# Side-chain swaps in a minibinder against an Activator of Hsp90 ATPase 1 family protein

The binder covered a largely hydrophobic helical patch and neighboring loops rich in acidic residues on its target, an Activator of Hsp90 ATPase 1 family protein from Bacteroidota.

Target sequence: MKEERKYTKTIVQFQSKYQPAQIWEYLTHPKYTVEFTKDPCYHNQVSASFTLEKGNQWIEIHTGEDCEGDVVQCKIIESTTYKCFRTVRHQAGIKNTTIIKLEENKEGTIITETQKFSLSARKIRPINIMSWIMLGTGLLTKFSFKPEDDSYWFEHMEQKIGDVLS

Starting binder, 82 residues with four helices: MTELEALKRVVDILTEWLRRMGASGFGGSEEGRERFRRAKAILKKAKASDDPEEMLAYQREFMRVLGLTEEQIEIALALLNA

In silico complex, binder last:
Amino acid sequence: MKEERKYTKTIVQFQSKYQPAQIWEYLTHPKYTVEFTKDPCYHNQVSASFTLEKGNQWIEIHTGEDCEGDVVQCKIIESTTYKCFRTVRHQAGIKNTTIIKLEENKEGTIITETQKFSLSARKIRPINIMSWIMLGTGLLTKFSFKPEDDSYWFEHMEQKIGDVLS
Amino acid sequence: MTELEALKRVVDILTEWLRRMGASGFGGSEEGRERFRRAKAILKKAKASDDPEEMLAYQREFMRVLGLTEEQIEIALALLNA
């Protein structure tokens, strides 16, 4: 697994042995993504009618001791089935855009996940000041991901797919 | 607004910011989570203080735990008190 970190984005790549159609729902649907998270401090809530279509949303409800309860809206801004999935979250003056791309190769599928951080608020507000500083210093990106946590996630997704197919 | 009241306002802002950052996924790394836990403990001490010098020292320690340099801390405090 490969990772690159910049001031305002991270890029993670994982080689899956499965095809895009076998991966897609486990990689994108909020009912599965927390399942692969090590020590989750949130859960996803979706409506009964939720689908992975552009414009649809779900909420993340944060429940861990260090996360204290808050609600984050996640909106799908692109959903090209088996190819590209983009979502946007807004919190504390930061816009986090997550882009997942699938590319077939002879070994299966390369999964590329990009997270981009940008300013969300148009006016400087006191609560957003720390977010802007952490973004500008690169500390936000430094603390957002750790390669071993990403490896855990992808490996457990891979195991789940294998279990289902067997 | 008194000096103490202004300092307490900043502590309240930092407390809410830290809560929201946890919900946005900031601190997803083990290092980030540990720094946020320590930062939260520092803010609890700041809330319990009635001494302006002690409160300011806790605010500086909060930012230092988050990884800011002394120059960056000065900028952050100036912006939060503006």
């Amino acid at each position: 697994m490969k990772e690159e970190r910049k001031y305002t984005k991270t890029i993670v790549q994982f080689q899956s042995k499965y095809q895009p159609a076998q991966i897609w729902e486990y990689l994108t649907h909020p009912k599965y993504t927390v399942e692969f998270t090590k020590d989750p401090c949130y859960h996803n809530q979706v409506s009964a009618s939720f689908t992975l279509e552009k414009g649809n949303q779900w909420i993340e409800i944060h429940t861990g001791e260090d996360c204290e309860g808050d609600v984050v809206q996640c909106k799908i801004i692109e959903s090209t089935t088996y190819k590209c999935f983009r979502t946007v979250r807004h919190q504390a003056g930061i816009k986090n855009t997550t882009i997942i791309k699938l590319e077939e190769n002879k070994e299966g599928t390369i999964i590329t996940e990009t997270q981009k951080f940008s300013l969300s608020a148009r006016k400087i507000r006191p609560i957003n000041i720390m977010s802007w500083i952490m973004l500008g210093t690169g500390l936000l990106t430094k603390f957002s991901f750790k390669p071993e946590d990403d490896s855990y996630w992808f490996e457990h997704m891979e195991q789940k797919i294998g279990d289902v197919l067997s | 607004m008194t000096e103490l009241e202004a300092l307490k306002r900043v502590v309240d802002i930092l407390t809410e910011w830290l809560r929201r950052m946890g919900a946005s996924g900031f601190g997803g790394s083990e290092e980030g989570r540990e720094r946020f836990r320590r930062a939260k403990a520092i803010l609890k001490k700041a809330k319990a203080s009635d001494d302006p010098e002690e409160m300011l020292a806790y605010q500086r320690e909060f930012m230092r735990v988050l990884g800011l340099t002394e120059e960056q801390i000065e900028i952050a405090l100036a912006l939060l008190n503006a």

All structures and outcomes here came from computation, and no affinity was measured. Each trial was built on and compared with the best design so far, called the template.

Initially, the binder's first helix laid I13, L14 and W17 along target P126, I127, M130 and M134. The following loop set F26 beside target F143, while basic residues on helix 2 met target D66, E68 and D149.

## Trial 1: M63I and L80K

Where M63I and L80K were made, predicted affinity slipped. Binder M63, on helix 3, had grazed target M130, and L80, on helix 4, had rested against target I129. Neither replacement held a steady contact. Lysine is a poor partner for isoleucine, which may explain the loss, but the swaps were not separated. The starting design remained the template.

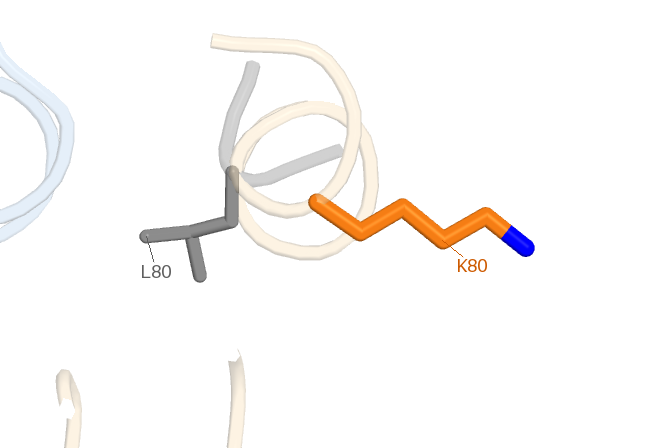
L80K, with the old side chain gray and the new one orange; target residues, blue in other close-ups, are too distant to appear. Throughout, dashed lines are the polar contacts of just the one model drawn; only those that persist from model to model count as bonds in the text.

## Trial 2: G28N and L79W

Applied to the template, G28N and L79W strongly disfavored predicted binding. Binder G28 had made a backbone hydrogen bond with target F143, and L79, on helix 4, had touched target I129. The variant could not be placed reliably. Asparagine may have distorted the loop, or tryptophan may have been too bulky.

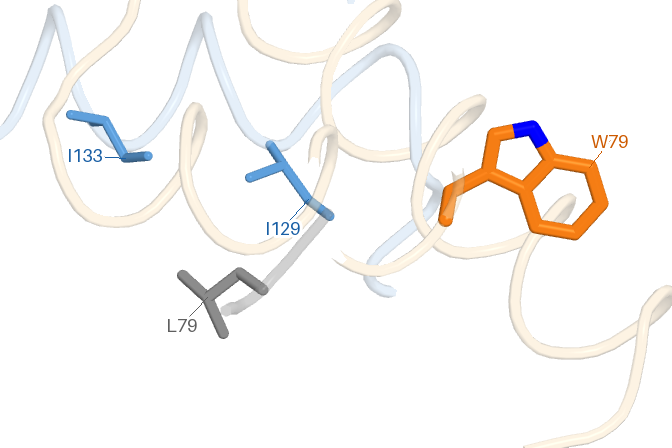
L79W overlaid on the earlier pose, beside target I129 and I133.

## Trial 3: F26I and G27M

Carrying F26I and G27M, the binder was predicted to bind far less readily. Its loop residue F26 had nestled among target M134, L139, L140 and F143, with G27 skimming F143 and S144. No dependable pose emerged. Isoleucine perhaps filled that hydrophobic site less well than a ring, or methionine crowded the loop.

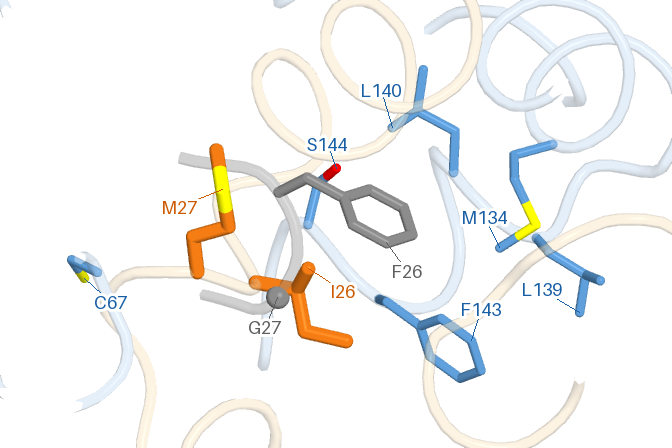
F26I and G27M overlaid on the earlier pose, near target M134, L139, L140 and F143.

## Trial 4: I13D and S29N

With I13D and S29N, modelled binding went down. Binder I13, on helix 1, had leaned on target P126, while loop residue S29 had hydrogen-bonded to the target's F143 backbone and touched K146. Both positions disengaged, and the binder adopted a different pose. Aspartate would suit the nonpolar proline ring poorly, though either swap could have been responsible.

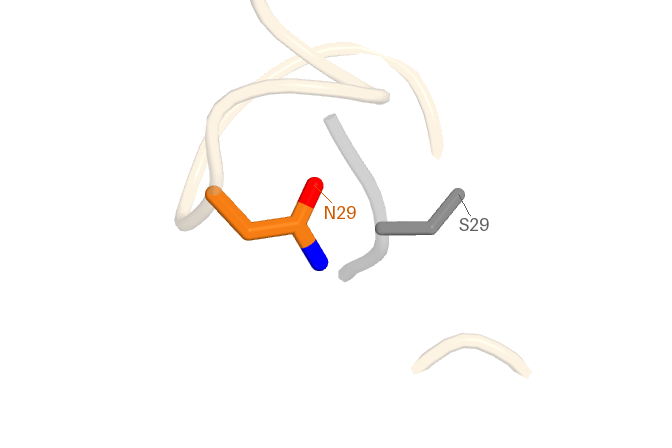
S29N, with the old binder overlaid on the new pose and no target residue close enough to draw.

## Trial 5: R20Q

Where R20Q was made, predicted affinity fell steeply. Binder R20, late in helix 1, had lain against target A92 and I127, its backbone hydrogen-bonded to Q91. The variant had no trustworthy placement to inspect, but arginine's length, or its charge near the acidic loops, probably mattered.

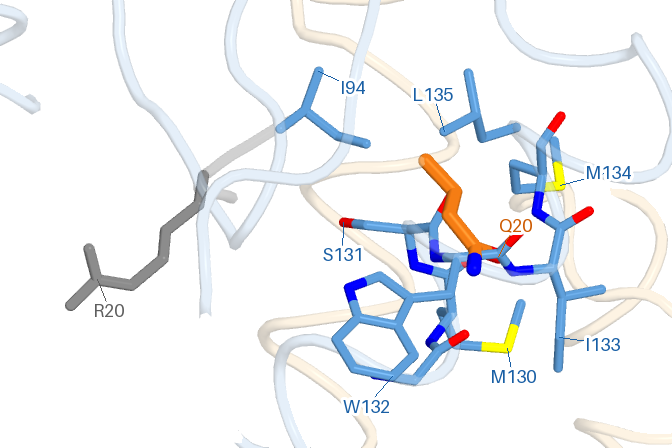
R20Q overlaid on the earlier pose, with target residues including I94, M130, S131 and M134.

## Trial 6: G27E and R35G

Applied to the template, G27E and R35G heavily disfavored computed binding. Binder G27 in the loop had brushed target F143 and S144, and R35 on helix 2 had lain against F143. The new pose was uncertain. Glycine removed that arginine side chain and may have loosened the helix, while glutamate may have fitted the loop badly.

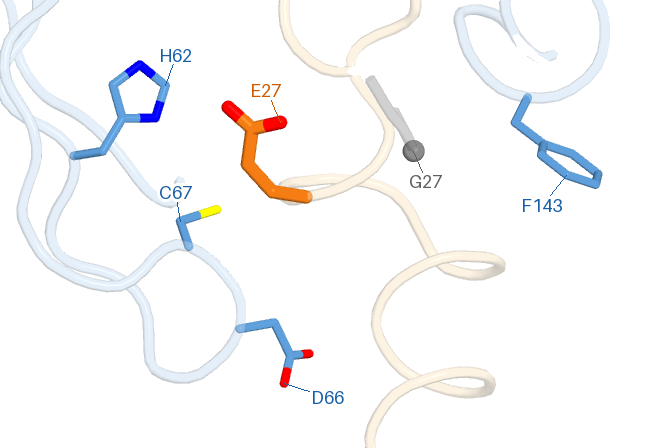
G27E overlaid on the earlier pose, near target H62, D66, C67 and F143.

## Trial 7: L7S and A23K

Bearing L7S and A23K, the binder was expected to bind more readily, and it became the template. Position 7, on helix 1, had no steady target contact before or after. In the binder's loop, A23 had touched target D70 and made a backbone hydrogen bond to H62, whereas K23 lay against C41. Binder F26 also lost target L140, and S29 lost its hydrogen bonds to F143. These contacts did not explain the gain.

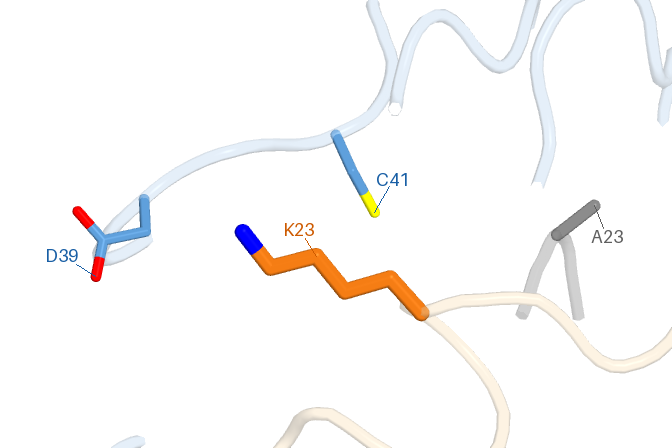
A23K beside target D39 and C41, with the old binder overlaid on the new pose.

## Trial 8: R9A

With R9A, predicted binding went down sharply. Binder R9, on helix 1, had only grazed target P126, yet the variant could not be positioned with confidence. So light a contact did not account for so large a loss.

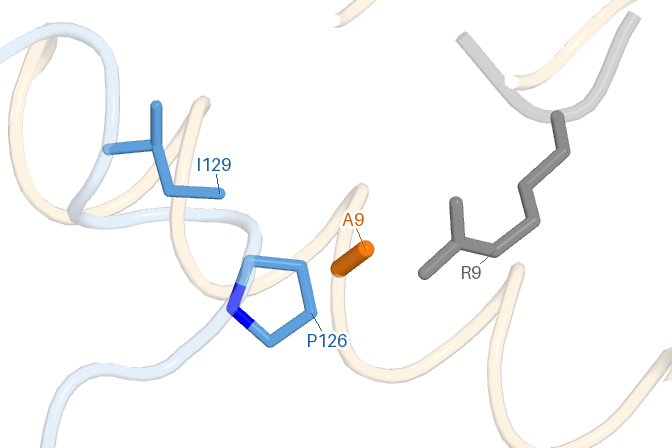
R9A overlaid on the earlier pose, near target P126 and I129.

## Trial 9: R19Y and M21Y

Where R19Y and M21Y were made, computed affinity plunged. At the end of helix 1, binder R19 had formed a salt bridge with target D70, while M21 had touched A92 and hydrogen-bonded through its backbone to Q91. Neither tyrosine engaged the target. The pose shifted, and binder E16, W17 and R20 lost links to target I127, S131 and Q91, respectively. The rings may have been too bulky for this corner.

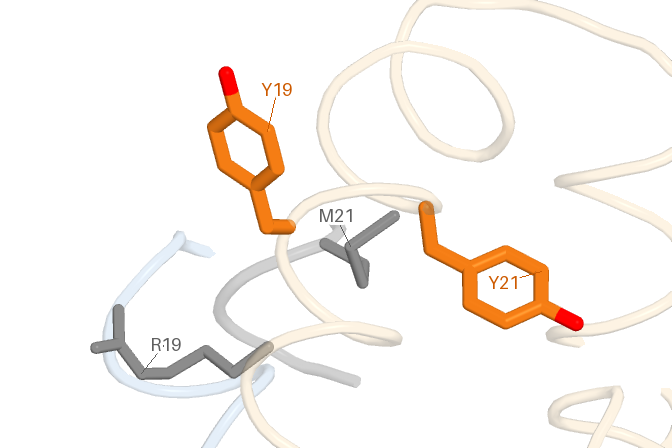
R19Y and M21Y, with the old binder overlaid on the new pose and no target residue within drawing range.

## Trial 10: G25V and G67E

Applied to the template, G25V and G67E favored predicted binding, and both were kept. These binder loop glycines had only skimmed target S144 and L139, respectively. Now V25 and E67 both pressed against target F143, and E67 formed a salt bridge with target K142. Binder R20 took over the D70 salt bridge from R19, K23 reached target C67, and R33 lost its bridge to D149. Covering the aromatic ring and pairing with the lysine plausibly helped, though neither swap was tested alone.

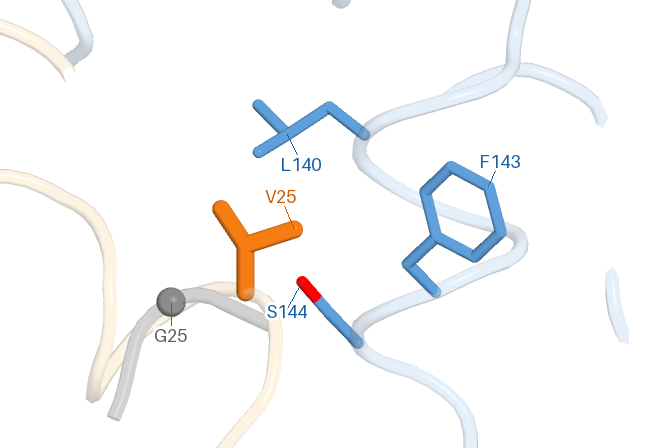
G25V beside target L140, F143 and S144.

## Trial 11: K23A

Given K23A, the binder was predicted to bind more readily, and this version became the template. Its loop lysine had rested on target C67, whereas the restored alanine only brushed D66 and E68. Less contact did not obviously explain the gain, although a small residue may have eased the loop's fit. Because the background had changed, this did not settle which swap had helped in trial 7.

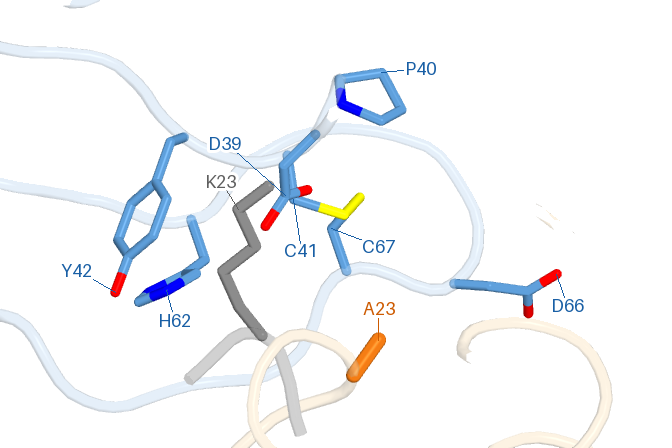
K23A among target D39, C41, H62, D66 and C67.

## Trial 12: F36H and L66R

With F36H and L66R, modelled binding went far down. Binder F36, on helix 2, had lain against target E68, and L66, on helix 3, against M134. Both replacements made only glancing contact, and a new hydrogen bond from binder R33 to the target's D39 backbone evidently did not compensate. Arginine's charge beside a hydrophobic patch was one plausible cost.

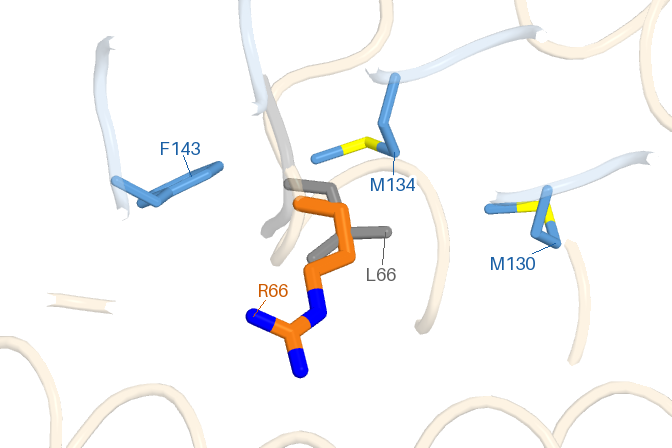
L66R near target M130, M134 and F143.

## Trial 13: F62L

Where F62L was made, predicted affinity dropped sharply. Binder F62, on helix 3, had just reached target M130, and leucine made no lasting contact. The pose shifted: binder L66 and L68 left target M134 and L139, while L79 slid from I133 to I129. The ring may therefore have braced the binder's own helices in position.

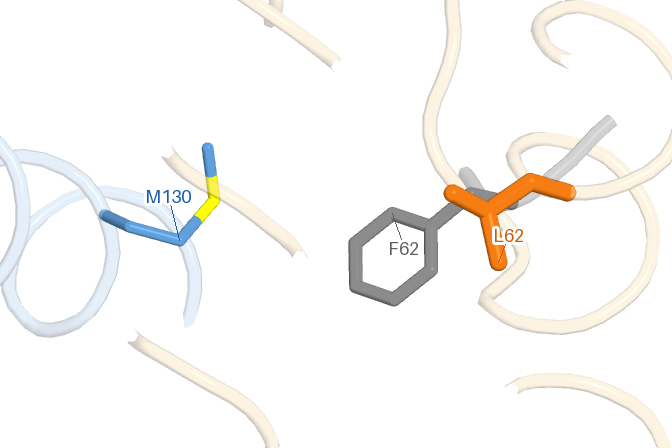
F62L beside target M130.

## Trial 14: R9P and L14K

Applied to the template, R9P and L14K strongly disfavored modelled binding. On helix 1, binder R9 had brushed target P126 and L14 had sat against M130. No reliable complex resulted. Proline can break a helix and lysine suits a methionine surface poorly, but trial 8 suggested that losing R9 might have been enough.

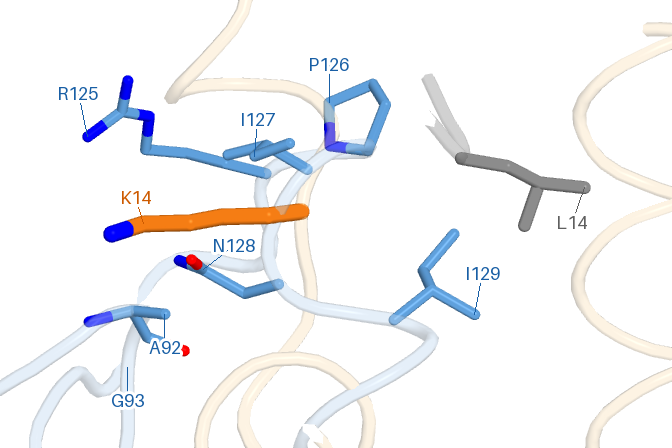
L14K overlaid on the earlier pose, near target A92, R125, P126 and I127.

## Trial 15: R19N

Carrying R19N, the binder was predicted to bind about as before, so the template stayed. This helix 1 position gave up its contact with target E68 and its salt bridge to D70, but kept its backbone hydrogen bond with G69. Binder L80 also picked up target M130. The arginine seemed dispensable, perhaps because binder R20 also paired with D70.

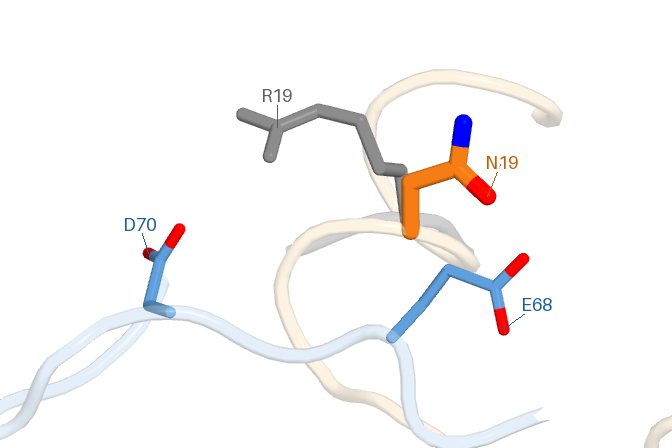
R19N beside target E68 and D70.

## Trial 16: L66R

With L66R alone, computed binding went down steeply. The arginine on helix 3 still met target M134, as binder L68 now did, but binder F26 and R35 both came off target F143. A long, charged side chain probably disturbed this hydrophobic cluster. The swap could have accounted for trial 12 by itself, leaving the effect of F36H unknown.

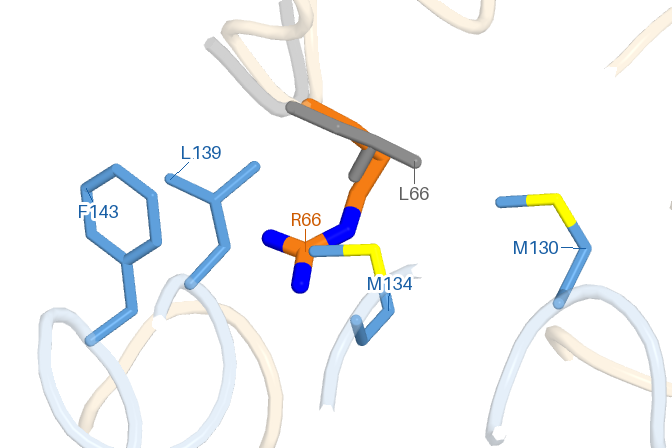
L66R among target M130, M134, L139 and F143.

## Trial 17: R35K and L79E

Where R35K and L79E were made, predicted affinity slipped. On helix 2, binder K35 lost arginine's contact with target F143. On helix 4, L79 had rested against target I133, whereas E79 only grazed I129. Binder F26 also left F143, and K40 lost its salt bridge to target D66. Poorer hydrophobic coverage was a likely cause, and either swap could have contributed.

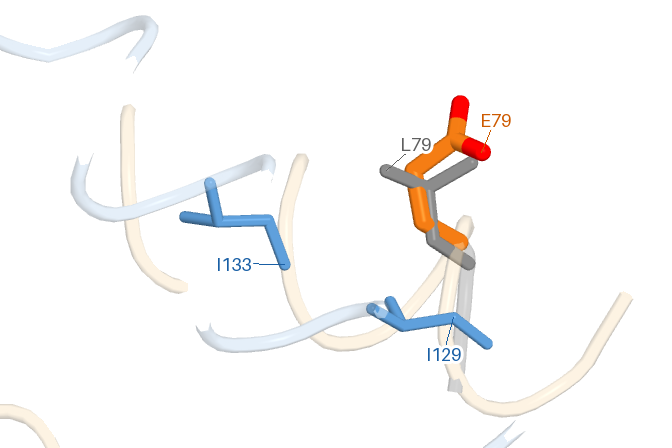
L79E near target I129 and I133.

## What this target wants from a binder

The best design came from trial 11. It carried L7S, G25V and G67E, had a confidently modelled interface, and was predicted to bind far better than the start.

Final sequence: MTELEASKRVVDILTEWLRRMGASVFGGSEEGRERFRRAKAILKKAKASDDPEEMLAYQREFMRVLELTEEQIEIALALLNA

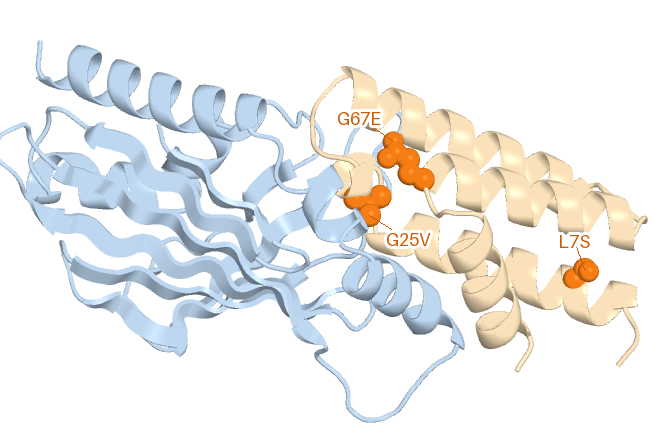
The final complex, with the target pale blue, the binder pale orange and side chains that differ from the start as orange spheres.

The predictions favored nonpolar cover for the target's helical patch: binder I13 on P126, L14 and W17 on M130, L66 on M134, L79 on I133 and L80 on I129. They also favored surrounding target F143 with binder F26, R35 and E67, in a design with valine at 25 and that glutamate paired with target K142. Most of these preferences rested on paired swaps, and W17 was never varied.

At the acidic loops, the predictions favored arginine at binder position 20, facing target D70, and alanine over lysine at 23, while position 19 tolerated asparagine. They also favored keeping binder R9 and F62 despite their faint contacts. The clearest swaps to avoid were R9A, R20Q, F62L and L66R. Paired trials argued less directly against new charges on the hydrophobic face, tyrosines at 19 and 21, and replacing the glycines at 27 and 28.